Target, an aldolase from Rhodobacterales: MLARGAGFDFCLVDMEHGPLGMDALGQIAASGIAAGYPVWGRVSGPASADLARVLDCGASGLIVPHVDSAEDARRIVRACRFAPLGKRSLPAPLPALDYALLPAVKFCEDAGRNVIIAAMIESAAGLEAAPEIAAVEGIDLLVIGTNDLADGLGLRGQPDHTDMRAAFHRVAQAAAHHGKDFGVMGLPPHLVKSHAPDATWIVATNDTNLMIEGGATAIGRFCN

Starting nanobody: QVQLVESGGGLVQVGGSLRLSCVVSGSESDPPLMGWYRQAPGKRREMVADIFRNMAPMYAGSVKGRFTISRDNAKKTSYLQMNNVKPEDTGVYYCRLLSDGDYWGQGTQVTVSS

Structure prediction before any mutation:
């Protein structure tokens, strides 16, 4: 709940690079539902066994990293969407639906509408396939992982490079052409206007950076 | 000074073909993205095609399968091959280059006659 108190629009539970598991996600998502605050989860990739489980725990959004092809995107949709779009299993009543007992058709419609599925573009292969990934029905959002994309293009530590600006443009155009949303993760704030003016979804920071920056600021108050 | 000069516009019959060219001058670097946009009378300018480096091109749905974008980096030239043209392809076609800045050509008229 600290994220809500600080004015963030959602909380991301990162299961790719952090120590948090499904148990932690389940507790955080349940808290978020009770407070009316969106909780998202990031899994390890398109082949993760946790794709549907993150949604079943009550996450409002799912970020899938390492989406390198339209086949990866179709695999995500297969796991995360109910028939006819995919093959997501019908679970017991869900936290996101306030545990309502619903007929199967109504249940699938309501559960499907309550979630956003994001494909993360963070490689040269994903950048090339961005138009085909955006075309996949059941994907709602394309998100650039800035640091990994830069590394994949041979531009490690160079997010301001002109190739990065053009890569961001390609992904944003691919998303827009297919009526999908566009977002960014790890983009320095001063580059947002040049690289991602059309972004509607931004990961602004993380708890580690907030602790480091807040600590430095607090200490700095005593050095002046 | 970066300049983009389009050429190859003109009249073309329905079902015919036309090739547009865009020559970039005043830049020493190879631009990462080159594209083509078009504007019909009374409409907003729309993306037709673009190409990032040597990656697969992106096309507007209305032109996919009929138009082909390519680039010759040695000549600093972008091409738009327009096949099986339709009346709705009529408009002014603009070359775009995205690099250290966002550059546009002055446009070349394409008119599709029945």

The site is a helical surface where nonpolar Ala124, Leu127, Ala166 and Ala167 lie among Glu128, Asp163, Arg165, His169, Arg170 and Gln173. Numbering is sequential along each chain, so residues up to 114 named here are the binder's and higher ones are the target's. All structures and outcomes are computed, not measured. Each round alters the working design, the best one so far.

## Round 1

Problem: What does D50H+F52I+M55S+M58K do in CDR2?

Solution: Computed binding falls sharply, and the binder cannot be placed reliably. Phe52, Met55 and Met58 originally cover a stretch including Leu127, Ala167 and Ala174. Losing that nonpolar cover may be responsible, but no change is isolated.

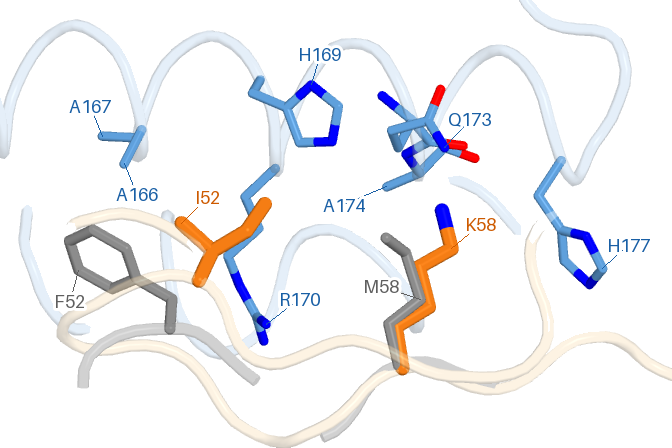
F52I+M58K laid onto the earlier pose, with old side chains gray, new ones orange, and target residues, including Ala166, Arg170 and Ala174, blue. Here and below, any dashes link polar atoms that lie close in one sampled model; a bond that most other predictions lack is treated as absent in the text.

## Round 2

Problem: How does F52L fare?

Solution: It is predicted to be neutral and is not kept. Phenylalanine contacts Leu127, Ala166 and Ala167, whereas leucine meets Ala166 and Arg170. New salt bridges, Asp50 to Arg170 and Lys64 to Glu132, may offset losses such as Tyr37's hydrogen bond to Gln173.

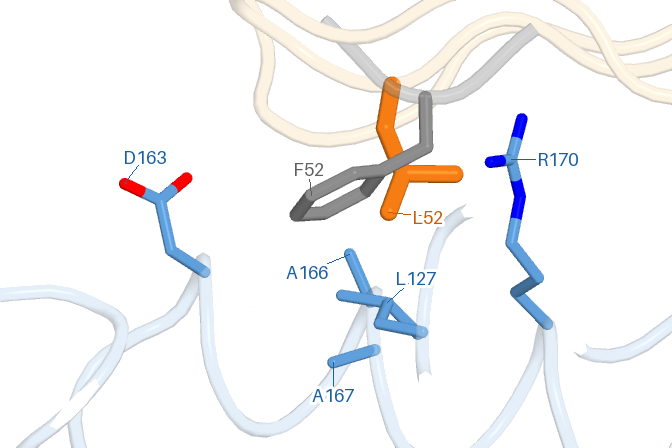
F52L beside target Leu127, Ala166, Ala167 and Arg170.

## Round 3

Problem: What follows from M55L in CDR2?

Solution: Computed binding goes down. Leucine retains Leu127 and Glu128 but misses Ala124, perhaps because it lacks methionine's reach.

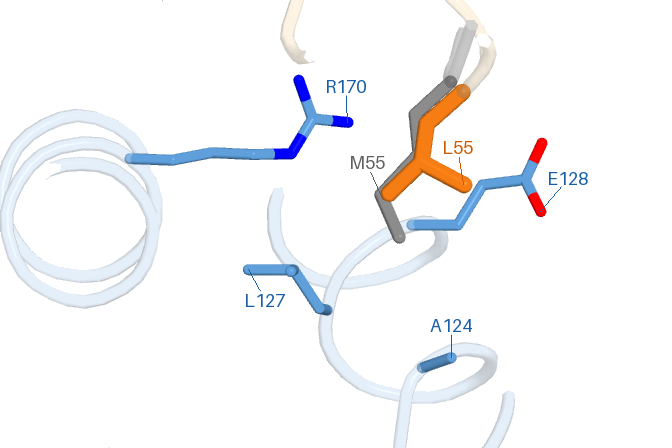
M55L beside target Ala124, Leu127 and Glu128.

## Round 4

Problem: How does R53G+N54K+M55F+L98I compare?

Solution: The calculation favors it, and it becomes the working design. Phe55 keeps methionine's partners, including Ala124, while Ile98 in CDR3 adds Arg165 to Ala166 and His169. Gly53 gives up a salt bridge to Asp163, position 54 still has no steady partner, and Asp50 pairs with Arg170. Better nonpolar packing is plausible, though the credit cannot be divided.

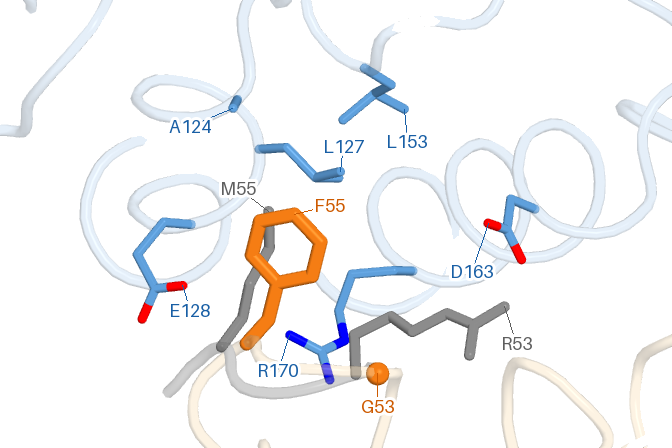
M55F+R53G near target Ala124, Leu127, Glu128 and Asp163.

## Round 5

Problem: What happens with P32G+F55W+Y59R+G101Y?

Solution: The set is strongly disfavored, and no dependable complex is modelled. It removes Pro32, which rests against Thr162, Asp163 and Ala166, enlarges the ring at 55 and alters two marginal positions. The cause remains unresolved.

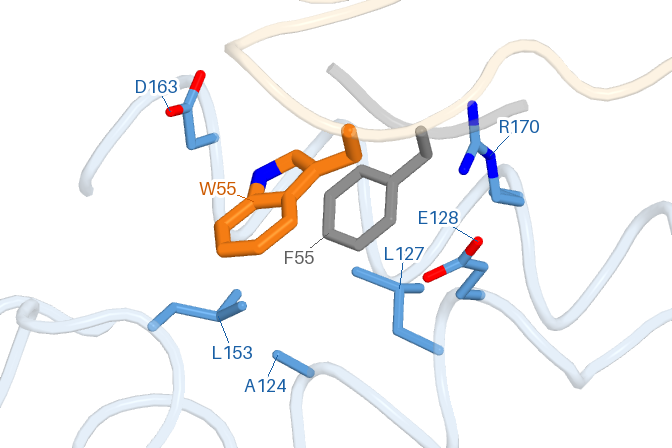
F55W near target Ala124, Leu127 and Glu128.

## Round 6

Problem: What is the effect of P32R+F52W?

Solution: Computed binding drops steeply. Arg32 in CDR1 gains a hydrogen bond to Thr162 and a salt bridge to Asp163 but loses proline's contact with Ala166. Trp52 also reaches Asp163, while Ala56 loses its backbone hydrogen bond to Glu128. The added bulk may disturb the fit.

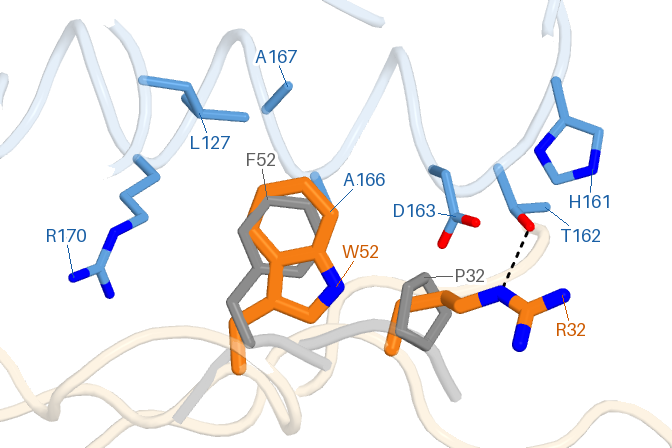
F52W+P32R near target Thr162, Asp163 and Ala166.

## Round 7

Problem: What does F52W do alone?

Solution: It is predicted to be deleterious. Tryptophan keeps phenylalanine's partners and adds a hydrogen bond to Asp163, so the contacts do not explain the decline. The larger drop in round 6 suggests that P32R does further harm there.

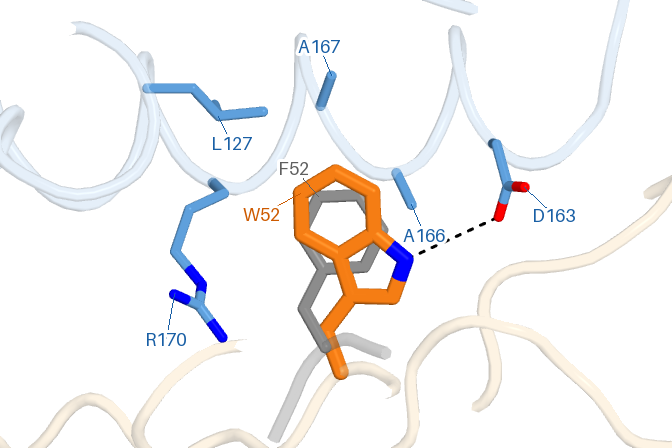
F52W beside target Asp163, Ala166 and Arg170.

## Round 8

Problem: How does P31G+A56S fare?

Solution: Computed binding goes up, and both changes are kept. Ser56 in CDR2 preserves the backbone hydrogen bonds to Glu128 and Arg170, and its hydroxyl adds another to Glu128. This may outweigh losses elsewhere, including the Asp50 salt bridge. Position 31 has no lasting contact either way, but glycine could contribute through loop flexibility.

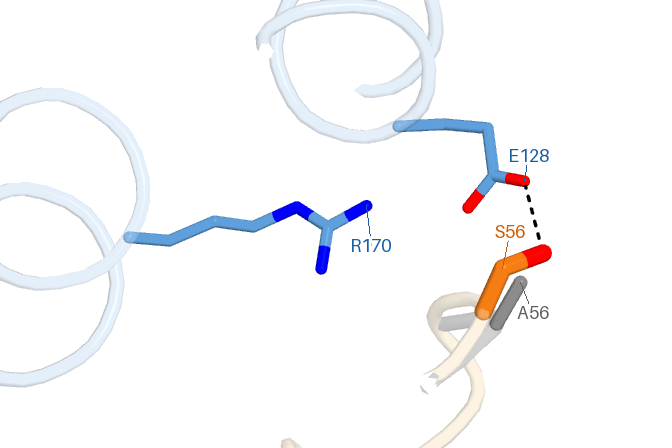
A56S beside target Glu128 and Arg170.

## Round 9

Problem: What comes of F52M+S99G?

Solution: The calculation disfavors the pair. Met52 meets the same residues as phenylalanine, and position 99 still only grazes Thr162 and Arg165. The contacts give no explanation, though a flexible methionine may cost more to hold in place.

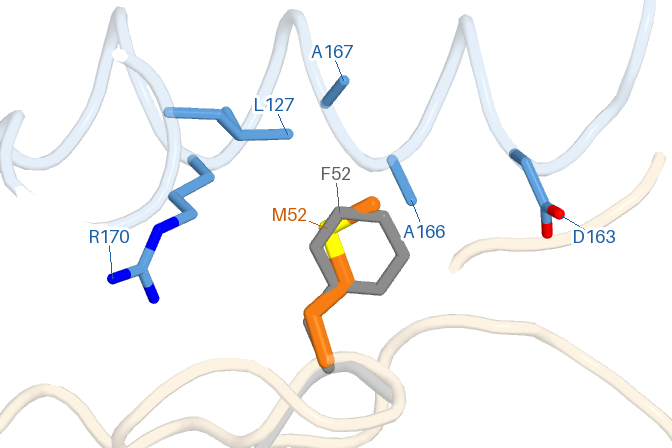
F52M beside target Ala166, Ala167 and Arg170.

## Round 10

Problem: What does S56G do?

Solution: Computed binding plunges, leaving no trustworthy placement. Glycine removes the hydroxyl that bonds to Glu128. Since alanine also lacks it yet supports a modelled complex, a loosened backbone may be the greater problem.

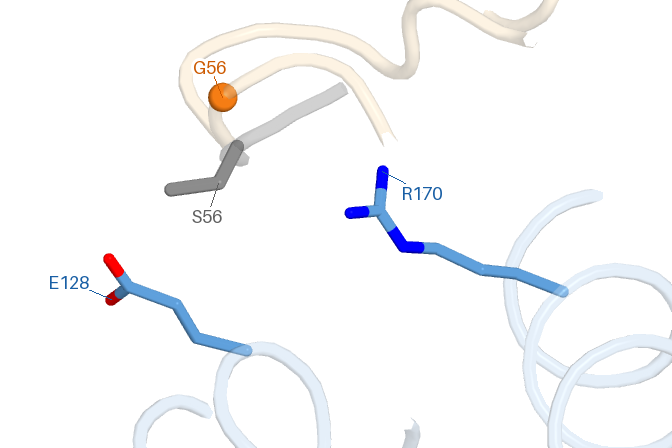
S56G beside target Glu128 and Arg170.

## Round 11

Problem: How does L33F+F55V compare?

Solution: It is predicted to be highly deleterious, and the binder's position becomes uncertain. In the working design, Leu33 of CDR1 lies against Ala166 and His169. A ring might crowd that spot, or Val55 might fall short of Ala124.

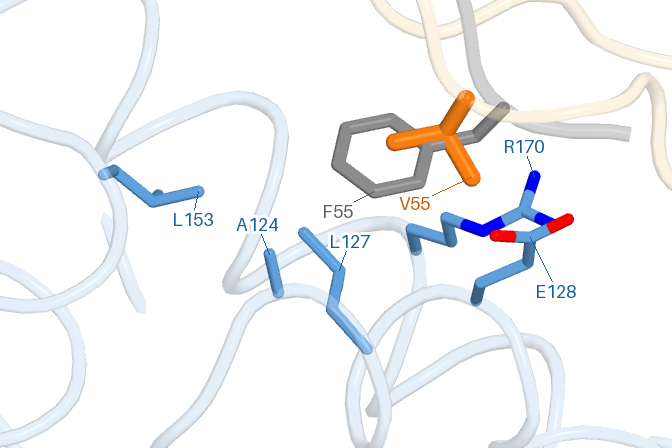
F55V near target Ala124, Leu127 and Glu128.

## Round 12

Problem: What happens with L33N+G101N?

Solution: The calculation strongly disfavors it and settles on no reliable arrangement. Gly101 only brushes Arg165, so the likelier cause is polar asparagine replacing leucine over Ala166 and His169, although neither change is tested alone.

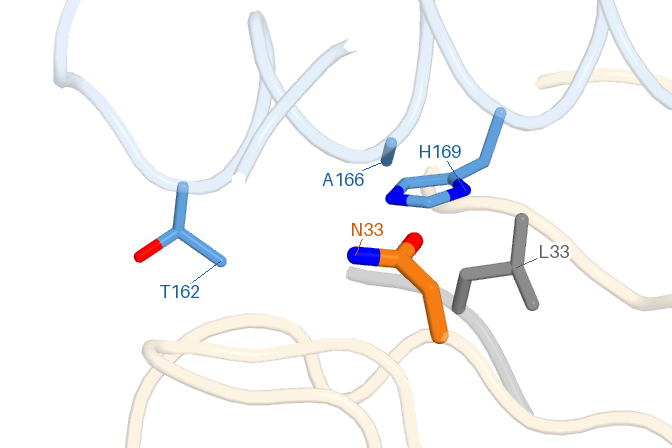
L33N near target Thr162, Ala166 and His169.

## Round 13

Problem: What does I98V+G101A do in CDR3?

Solution: Computed binding is about unchanged, and the working design stays. The shorter Val98 keeps His169 but loses Arg165. That arginine trades a backbone bond with Asp100 for bonds with Ser99 and Ala101 and a salt bridge with Asp102, while Tyr37 loses its bond to Gln173. Gains and losses seem to cancel.

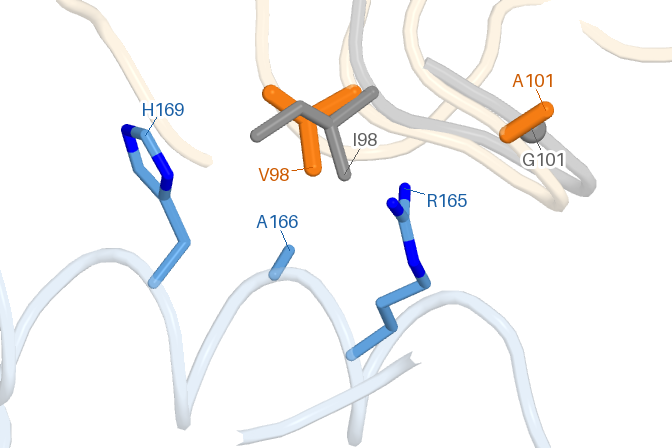
I98V+G101A beside target Arg165, Ala166 and His169.

## Round 14

Problem: How does R96L in CDR3 fare?

Solution: It is predicted to be beneficial and joins the working design. Arginine only skims His169, whereas leucine settles against it, suggesting that this ring suits a nonpolar neighbor. Elsewhere, Tyr37 leans on Gln173, Asp50 regains Arg170, and the Gly61 backbone bonds to His177.

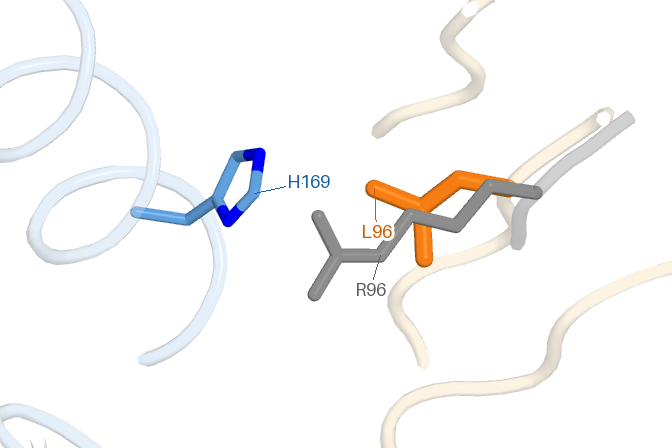
R96L beside target His169.

## Round 15

Problem: What follows from P32L+K54N+S56A+L96R?

Solution: Computed binding goes far down. Leu32 keeps only Thr162 of proline's partners, Ala56 lacks the hydroxyl bond to Glu128, and Asn54 remains without a steady contact. Arg96 hydrogen-bonds to His169, while Tyr37 loses its bonds to His169 and Gln173. Undoing round 14 probably explains part of the drop.

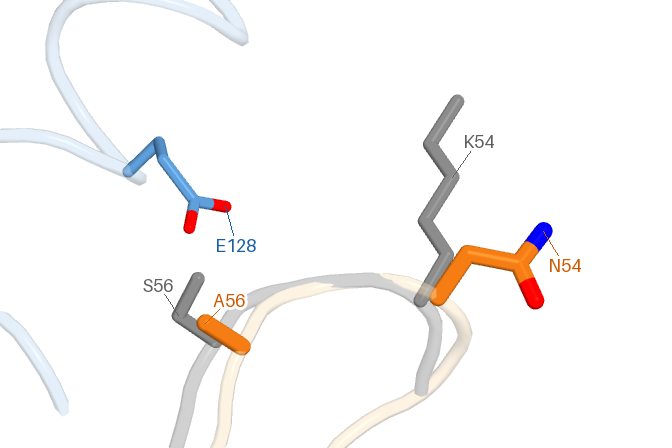
S56A+K54N near target Glu128.

## Round 16

Problem: What is the effect of D50G+F55W+L96D+D100L?

Solution: The calculation disfavors it. Gly50 loses the Arg170 salt bridge, Asp96 leaves His169, and Leu100 gives up faint contacts with Thr162 and Arg165. Trp55 exchanges Ala124 for Leu153. The whole binder also shifts, making blame hard to assign.

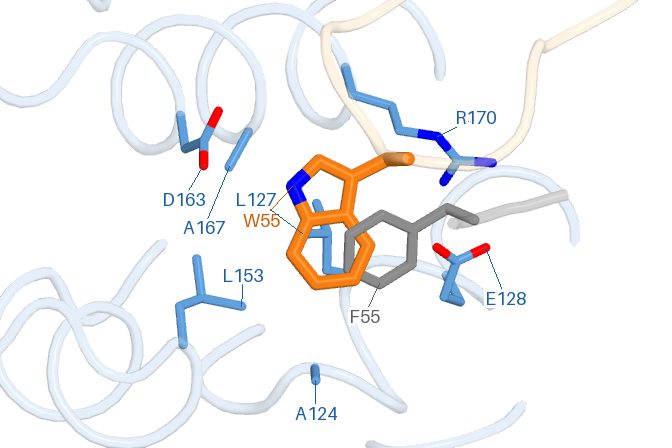
F55W near target Ala124, Leu127, Glu128 and Leu153.

## Round 17

Problem: What does F52V do?

Solution: A large loss of binding is predicted. Valine keeps Ala166 and Arg170 but misses Leu127 and Ala167, and Leu33, Tyr37 and Met47 also lose contacts. Leucine has the same partners in round 2 without penalty, so valine's shorter, beta-branched shape may be what matters.

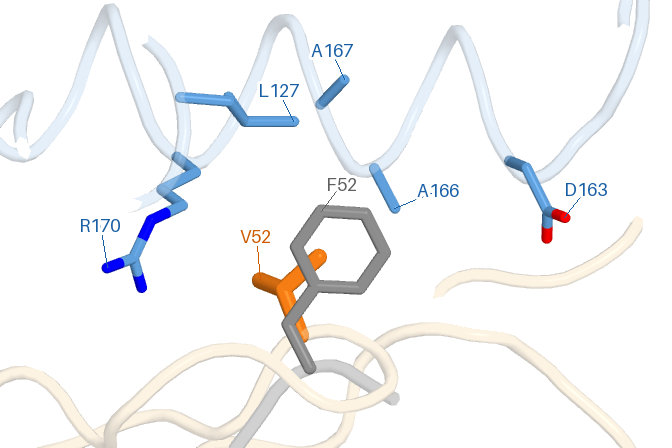
F52V beside target Leu127, Ala166, Ala167 and Arg170.

## What the target wants

The best design, from round 14, carries P31G+R53G+N54K+M55F+A56S+R96L+L98I. Its predicted binding is far better than the starting design's, and its interface is modelled with confidence.

Final sequence: QVQLVESGGGLVQVGGSLRLSCVVSGSESDGPLMGWYRQAPGKRREMVADIFGKFSPMYAGSVKGRFTISRDNAKKTSYLQMNNVKPEDTGVYYCLLISDGDYWGQGTQVTVSS

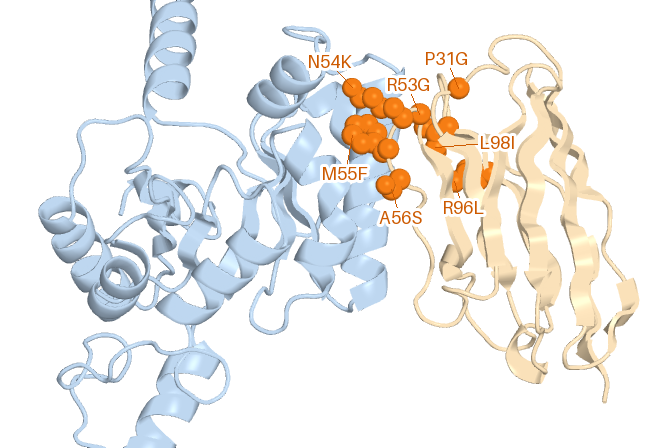
The final complex, with the target pale blue, the binder pale orange, and side chains that differ from the start as orange spheres.

The predictions favor a closely sized nonpolar core: Phe52 over Leu127, Ala166, Ala167 and Arg170, Phe55 reaching Ala124, and Met58 against Pro131 and Ala174. Pro32 covers Thr162 and Asp163, while aliphatic Leu33, Leu96 and Ile98 gather around His169.

Around that core, they favor Ser56 hydrogen-bonding to Glu128, acidic Asp50 and Asp102 opposite Arg170 and Arg165, and framework Tyr37 bonding to His169 and Gln173.

They disfavor tryptophan or valine at 52, where leucine is tolerated, as well as leucine at 55, glycine at 56 and arginine at 96. Replacing Pro32 or Leu33 also looks risky, though that evidence comes only from combined changes. Extra polar contacts do not reliably raise computed binding when they come with bulkier side chains.